Scientist: The target is the RNase III domain of Borreliella afzelii ribonuclease 3: LSEFLENLSIDFNNFDLLNTALSHSSYSNELDQKSDNNERLEFLGDSVLNLIITDHLYKTYPNKSEGELSKARSYIVSEDSLSSIAREIDLGSYILLGRGEESNDGRNKKGILADAIEAFVGAIYLDSG

The starting antibody Fv, numbered sequentially along each chain, is: VH: EVQLQQSGTVLARPGASVKMSCEASGYNLIDRAVHWVKQRPGQGLEWIGAILAILGFTSYIQKFKGKAKLTAVTSTTSVYMELSSLTNEDSAVYYCTLNDADDLTQYWGQGTLVTVSA VL: EIVLTQSPVTLSVTPGDSVSLSCRASRDVSNNLHWFQQTSHESPRLLIKYATESASGIPSRFSGSGSGTDFTLSINSVETEDFGMYFCQQTKSQPYTFGGGTKLEIK

Folding the sequences together gives this model.
Amino acid sequence: LSEFLENLSIDFNNFDLLNTALSHSSYSNELDQKSDNNERLEFLGDSVLNLIITDHLYKTYPNKSEGELSKARSYIVSEDSLSSIAREIDLGSYILLGRGEESNDGRNKKGILADAIEAFVGAIYLDSG
Amino acid sequence: EVQLQQSGTVLARPGASVKMSCEASGYNLIDRAVHWVKQRPGQGLEWIGAILAILGFTSYIQKFKGKAKLTAVTSTTSVYMELSSLTNEDSAVYYCTLNDADDLTQYWGQGTLVTVSA
Amino acid sequence: EIVLTQSPVTLSVTPGDSVSLSCRASRDVSNNLHWFQQTSHESPRLLIKYATESASGIPSRFSGSGSGTDFTLSINSVETEDFGMYFCQQTKSQPYTFGGGTKLEIK
């Protein structure tokens, strides 16, 4: 895990947040004592990503309509785009999955990757603002 | 169509630095990792690293940590690579490249030739 | 670091011949092996992604096979524009690495 952060040149202070961001619900559901999964961080990360992207589109395309900007934003936050981002940084290798999900190749599923990247963004936001 | 346009040929002396650019037209780079690849004359390809602007992430092969620095501008239509403390071993063509989100379409810049000579 | 070994280093053929190029990985890369063509002094071009999937716009005479550690790029009926360098790349783990290349040249 620290190798992953070093490869991305990220300083991370709260590793519990990072572990939560990487914990798929299948993993947390298999523990004797339930731990947090990444769903709440995903919820936060979705808002953070949308803000980043909206700010970028607004500044980059001052002559495009709100409708055009909304369409572009929807493309960038799509499952295909977010899962592609997760693959580009090798996030899937660090996702914690339950045994059933692991045997079904869960770390390569677009939905799991997209959710993990959003949760990761949420964790980064909380860790450094 | 999508095109990655790289900055022009650089002639440099040992010890200098060079900053080269990679600019996209018809494509927004914010959500794509832009990868950089080195090719010395008559030799193969060497991955240097990548930058993902939306999250501010950079990644480098160990050999290029401290040698290469990747940055992106606010508009994310351009990314840059700076090479420091140039030596003859840095004489090469440097390419930028990225994959479209469809995962089967790949774009390459035309390359920036860097020549380092005393 | 995953080492990719390509063979042969040079392959001399006549247009119309069918050829196979080999790439062997030092560790299992699953299907995360990609093939590139570089002709003349142009940028590399993606031919095959994920061992077997043709990239957009690539002629059907190019095909890829293999998984794990042994991979093959096949060219059915080589055309004159196909002469040049061919590289494999793995993206299973960083640092991403390329093979040393196979030169396809006219006999």

Colleague: All structures and binding effects here are computed estimates that await experimental confirmation.

Scientist: What happens with the heavy-chain substitutions H:N99L, H:A101L and H:D102P in CDR-H3?

Colleague: H:N99 grazes target E88, H:A101 brushes target Y75 and S84, and H:D102 has no consistent partner. The variant is predicted to be damaging. It has no reliable pose, so contacts cannot explain why, and the starting design remains the baseline.

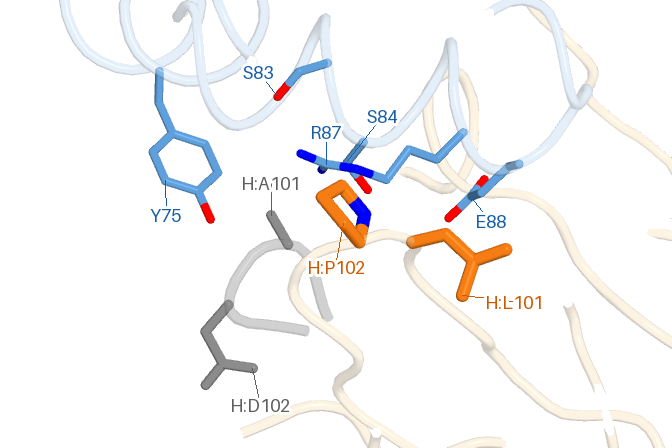
H:A101L and H:D102P near Y75, S84, R87 and E88, with the variant overlaid on the earlier pose, old side chains gray, new ones orange and target residues blue. Here and below, any dashes link polar atoms that lie close in one sampled model; a bond that most other predictions lack is treated as absent in the text.

Scientist: And just H:A101L and H:D102P, leaving H:N99 beside E88?

Colleague: This pair is also disfavored by the calculation. The binding geometry is again uncertain, but the setback evidently does not require H:N99L.

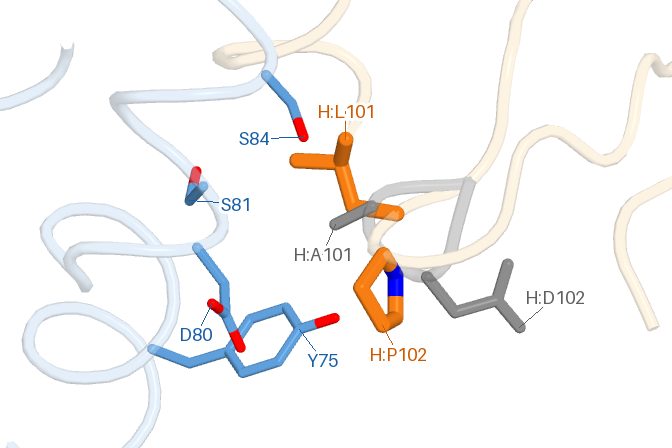
H:A101L and H:D102P with target Y75, D80, S81 and S84.

Scientist: What about L:Y96R, in the light chain's CDR-L3?

Colleague: The tyrosine lightly touches R87 and E88, which, like all unprefixed residues, belong to the target. Predicted affinity decreases. Arginine could be attracted by E88 or repelled by R87, but without a dependable pose the cause stays open.

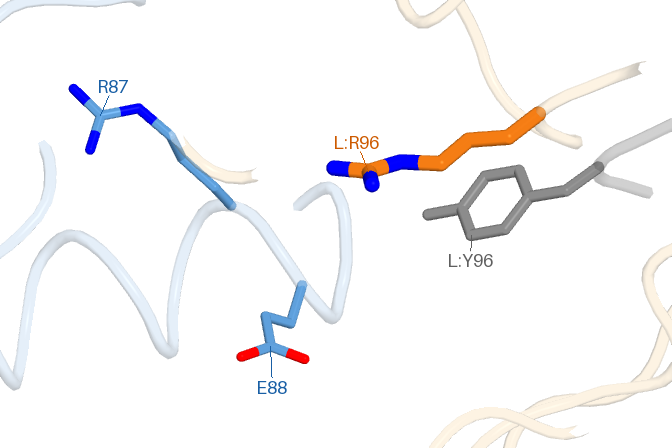
L:Y96R with target R87 and E88.

Scientist: Suppose H:N28D, H:A101L and L:Q94L come together.

Colleague: H:N28, in CDR-H1, hydrogen-bonds to H56 and Y61 and rests against H56. H:A101 only skims Y75 and S84, as L:Q94 does N7 and E88. The combination is predicted to be advantageous and becomes the baseline.

H:D28 preserves the asparagine's contacts. H:L101 lies against Y75, D80 and S81, while L:L94 packs against N7 and forms a backbone hydrogen bond with it. Elsewhere, L:K92 gains a hydrogen bond to S93 and L:Y96 one to the E88 backbone, although H:R32 loses its bond to S84 and H:D102 approaches the similarly charged D80. The leucines may fill loosely occupied space, but no substitution can be credited individually.

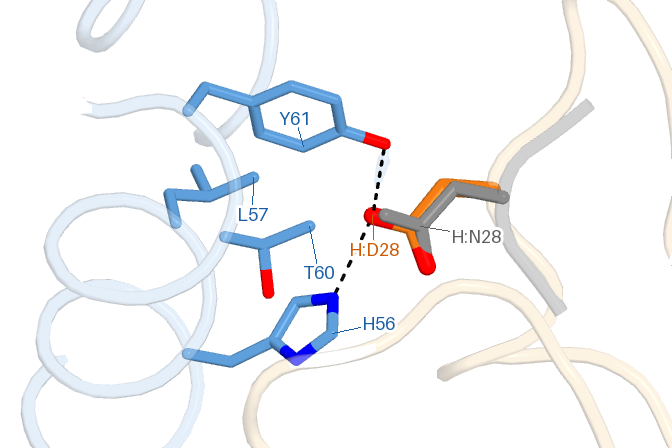
H:N28D with target H56, L57, T60 and Y61.

Scientist: How does H:I30F with H:I54P fare?

Colleague: H:I30 leans on H56, and H:I54, in CDR-H2, sits against the helical residues L49 and I53. Predicted affinity decreases sharply, and no trustworthy pose emerges. Phenylalanine may be too bulky here, or proline may distort the loop and sacrifice hydrophobic contact.

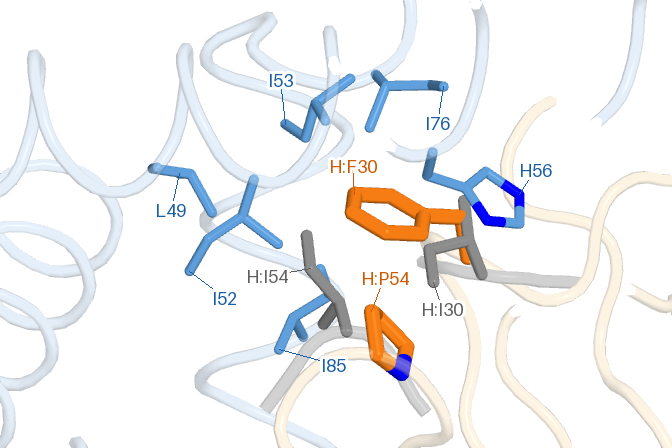
H:I30F and H:I54P with target L49, I52, I53, H56, I76 and I85.

Scientist: What do H:R32Y and H:H35E do in CDR-H1?

Colleague: H:R32 has glancing contacts with S81, S84, I85 and E88, and H:H35 just reaches E88. The calculation strongly disfavors the variant and cannot place it reliably. Removing a positive charge and adding a negative one beside E88 plausibly creates repulsion.

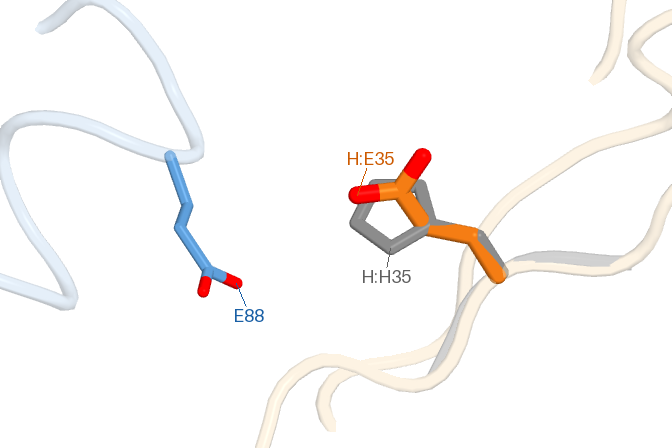
H:H35E beside target E88, with the variant overlaid on the earlier pose.

Scientist: What does H:D102P do alone on this baseline?

Colleague: The aspartate sits near D80, another carboxylate. Predicted affinity increases, and the substitution is carried forward. Proline only brushes S84 and R87, while H:L101 trades packing against S81 for E88. Relief of charge repulsion is a likely reason. The starting design shows no such repulsion, which may partly explain why H:A101L with H:D102P fares differently there.

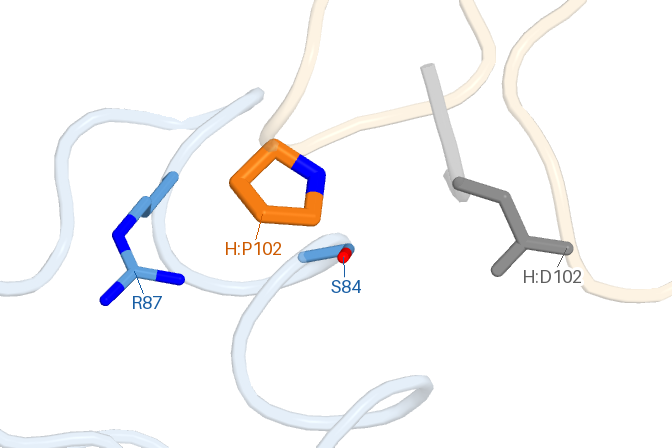
H:D102P near target S84 and R87, with the old binder overlaid on the new pose.

Scientist: Consider H:P102K together with L:K92R.

Colleague: The proline lies loosely by S84 and R87, while L:K92 forms a salt bridge with D90 and a hydrogen bond to S93. The pair is predicted to be damaging. H:K102 merely grazes Y75, and L:R92 scarcely reaches D90. H:F57 gains contact with I89, but the H:A33 backbone bond to E88 and the L:R27 salt bridge to E3 disappear. Lost polar contacts may be responsible, since preserving a charge need not preserve its geometry.

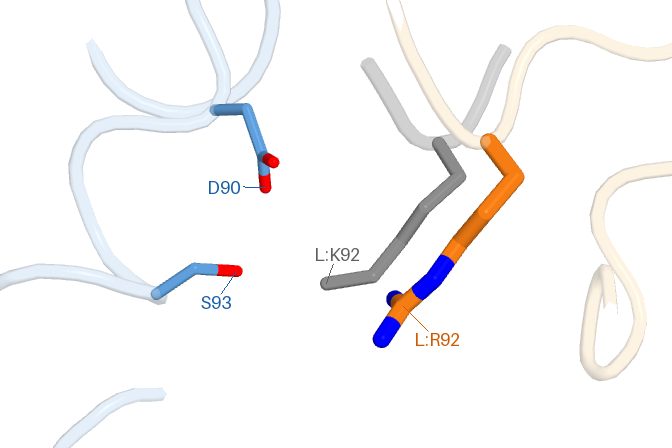
L:K92R with target D90 and S93.

Scientist: And two tryptophans, H:H35W and H:I54W?

Colleague: H:H35 now hydrogen-bonds to E88, and H:I54 nestles against L49 and I53. This variant is predicted to be severely damaging. Its pose is unresolved, so crowding by the large rings at either site is only an inference.

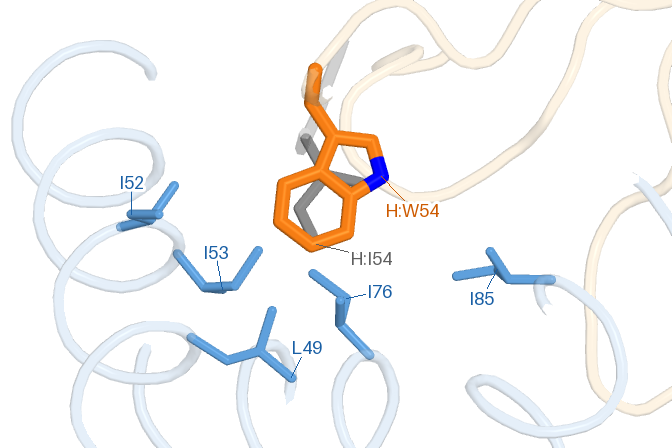
H:I54W among target L49, I52, I53, I76 and I85.

Scientist: What comes of H:F57I, H:D103T and L:Y96R?

Colleague: H:F57, in CDR-H2, covers L8, I10, F120 and I124. H:D103 has no stable partner, and L:Y96 hydrogen-bonds to the E88 backbone. The set is predicted to be tolerated, with essentially no change, so the baseline stays.

H:I57 retains L8 and I10, H:T103 remains unengaged, and L:R96 forms a salt bridge with E88. New packing joins H:A33 to E88, H:I54 to I85 and L:S93 to D90. However, H:A33 loses its backbone bond to E88, H:L55 its packing with V121 and H:L101 its packing with E88. The gains and losses may cancel.

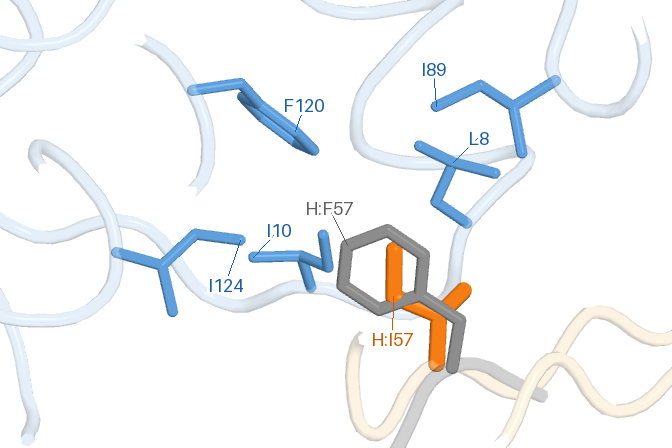
H:F57I with target L8, I10, I89, F120 and I124.

Scientist: How about H:I30V with L:P95D?

Colleague: H:I30 rests on H56, and L:P95 is marginally in contact with N7. Predicted affinity decreases steeply, with no credible pose to inspect. Valine may supply too little packing, or replacing proline with a charged, more flexible residue may unsettle CDR-L3.

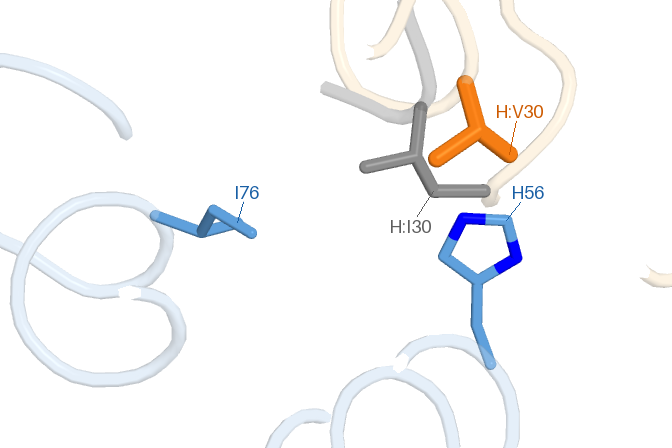
H:I30V with target H56 and I76.

Scientist: What is the effect of H:Q106R in CDR-H3?

Colleague: The glutamine makes no lasting target contact. The substitution is disfavored by the calculation. Arginine makes none either, yet L:R27 loses its salt bridge to E3 and L:K92 its links to D90 and S93, while H:F57 gains I89. The effect appears indirect, and the contacts do not show how it arises.

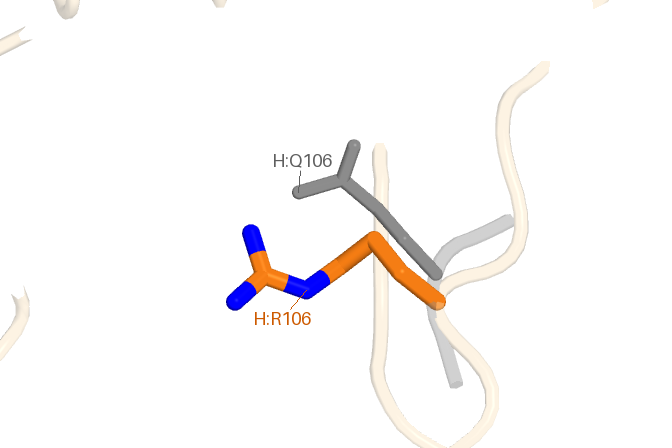
H:Q106R, with no target residue near enough to draw.

Scientist: Suppose L:K92T accompanies L:Y96R.

Colleague: The lysine pairs with D90 and hydrogen-bonds to S93, and the tyrosine bonds to the E88 backbone. This variant is favored by the calculation and becomes the baseline. L:T92 only skims D90 and S93, but L:R96 keeps the backbone bond and takes over the D90 salt bridge. Packing develops between H:A33 and E88, H:I54 and I85, and H:F57 and I89. Meanwhile, H:D28 stops packing against H56, and the backbone bonds from H:A33 to E88 and H:T74 to H56 are lost.

Removing the lysine may free D90 for the arginine. That would fit both earlier L:Y96R variants, which retain L:K92 and bring no gain, though they differ elsewhere too.

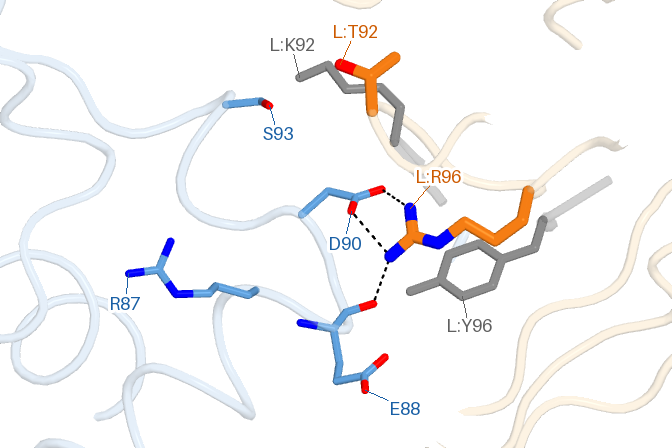
L:Y96R and L:K92T with target R87, E88, D90 and S93.

Scientist: What happens with H:D28N, H:I30L and L:T92K?

Colleague: H:D28 hydrogen-bonds to H56 and Y61, H:I30 contacts H56, and L:T92 sits loosely by D90 and S93. The combination is predicted to be highly damaging, and its placement is uncertain. Leucine's different branching may fit poorly, or the restored lysine may compete with L:R96, but neither effect can be separated from the loss of charge at H:28.

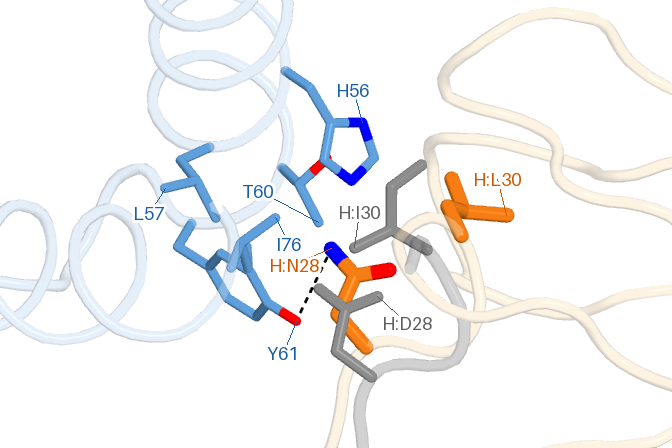
H:D28N and H:I30L with target H56, L57, T60, Y61 and I76.

Scientist: And H:F57I with H:N99L?

Colleague: The phenylalanine spans L8, I10, I89, F120 and I124, while the asparagine grazes E88. Predicted affinity increases, and both substitutions are kept. H:I57 packs against just L8 and I10, and H:L99 still hardly meets E88. H:D28 regains packing with H56, H:L101 loses packing with S84, and H:D100 gains a backbone hydrogen bond to E88 while bringing their negative charges close. These mixed changes do not clearly explain the gain.

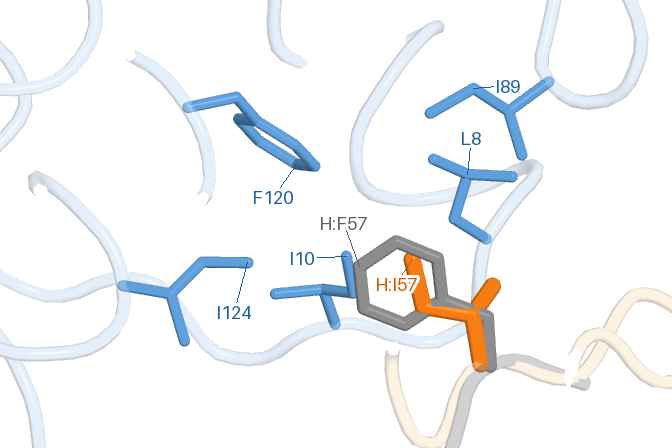
H:F57I beside target L8, I10, I89, F120 and I124.

Scientist: Which design comes out best overall?

Colleague: This last baseline, carrying H:N28D, H:F57I, H:N99L, H:A101L, H:D102P, L:K92T, L:Q94L and L:Y96R. The calculation strongly favors it over the start and models its interface with confidence. Its sequence is: VH: EVQLQQSGTVLARPGASVKMSCEASGYDLIDRAVHWVKQRPGQGLEWIGAILAILGITSYIQKFKGKAKLTAVTSTTSVYMELSSLTNEDSAVYYCTLLDLPDLTQYWGQGTLVTVSA VL: EIVLTQSPVTLSVTPGDSVSLSCRASRDVSNNLHWFQQTSHESPRLLIKYATESASGIPSRFSGSGSGTDFTLSINSVETEDFGMYFCQQTTSLPRTFGGGTKLEIK

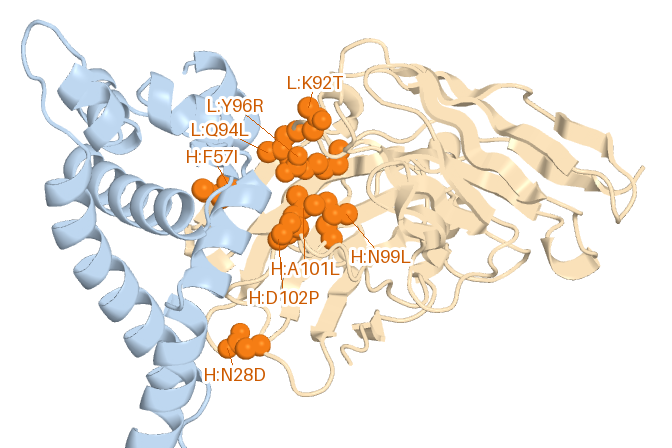
The whole final complex, with the target pale blue, the binder pale orange and side chains differing from the start as orange spheres.

Scientist: So what does this target want from a binder?

Colleague: The predictions favor medium-sized aliphatic side chains on its hydrophobic surface: H:I54 against L49, I53 and I85, H:L55 against I117, and H:I57 against L8 and I10. Around H56, they favor H:I30 for packing and H:D28 for hydrogen bonds that also reach Y61. H:D31 adds a bond to S81, and H:S59 one to the N7 backbone.

The stretch from S84 to D90 takes both polar and nonpolar partners. H:H35 hydrogen-bonds to E88, and L:R96 pairs with D90 while bonding to the R87 and E88 backbone, with a neutral threonine at L:92. H:L101 and H:P102 cover R87, and L:L94 covers N7 and I89.

The predictions argue against an acidic residue at H:102 near D80, and against arginine at H:106. Every variant altering H:I30, H:H35 or H:I54 is strongly disfavored, so these seem best preserved, although none is changed alone.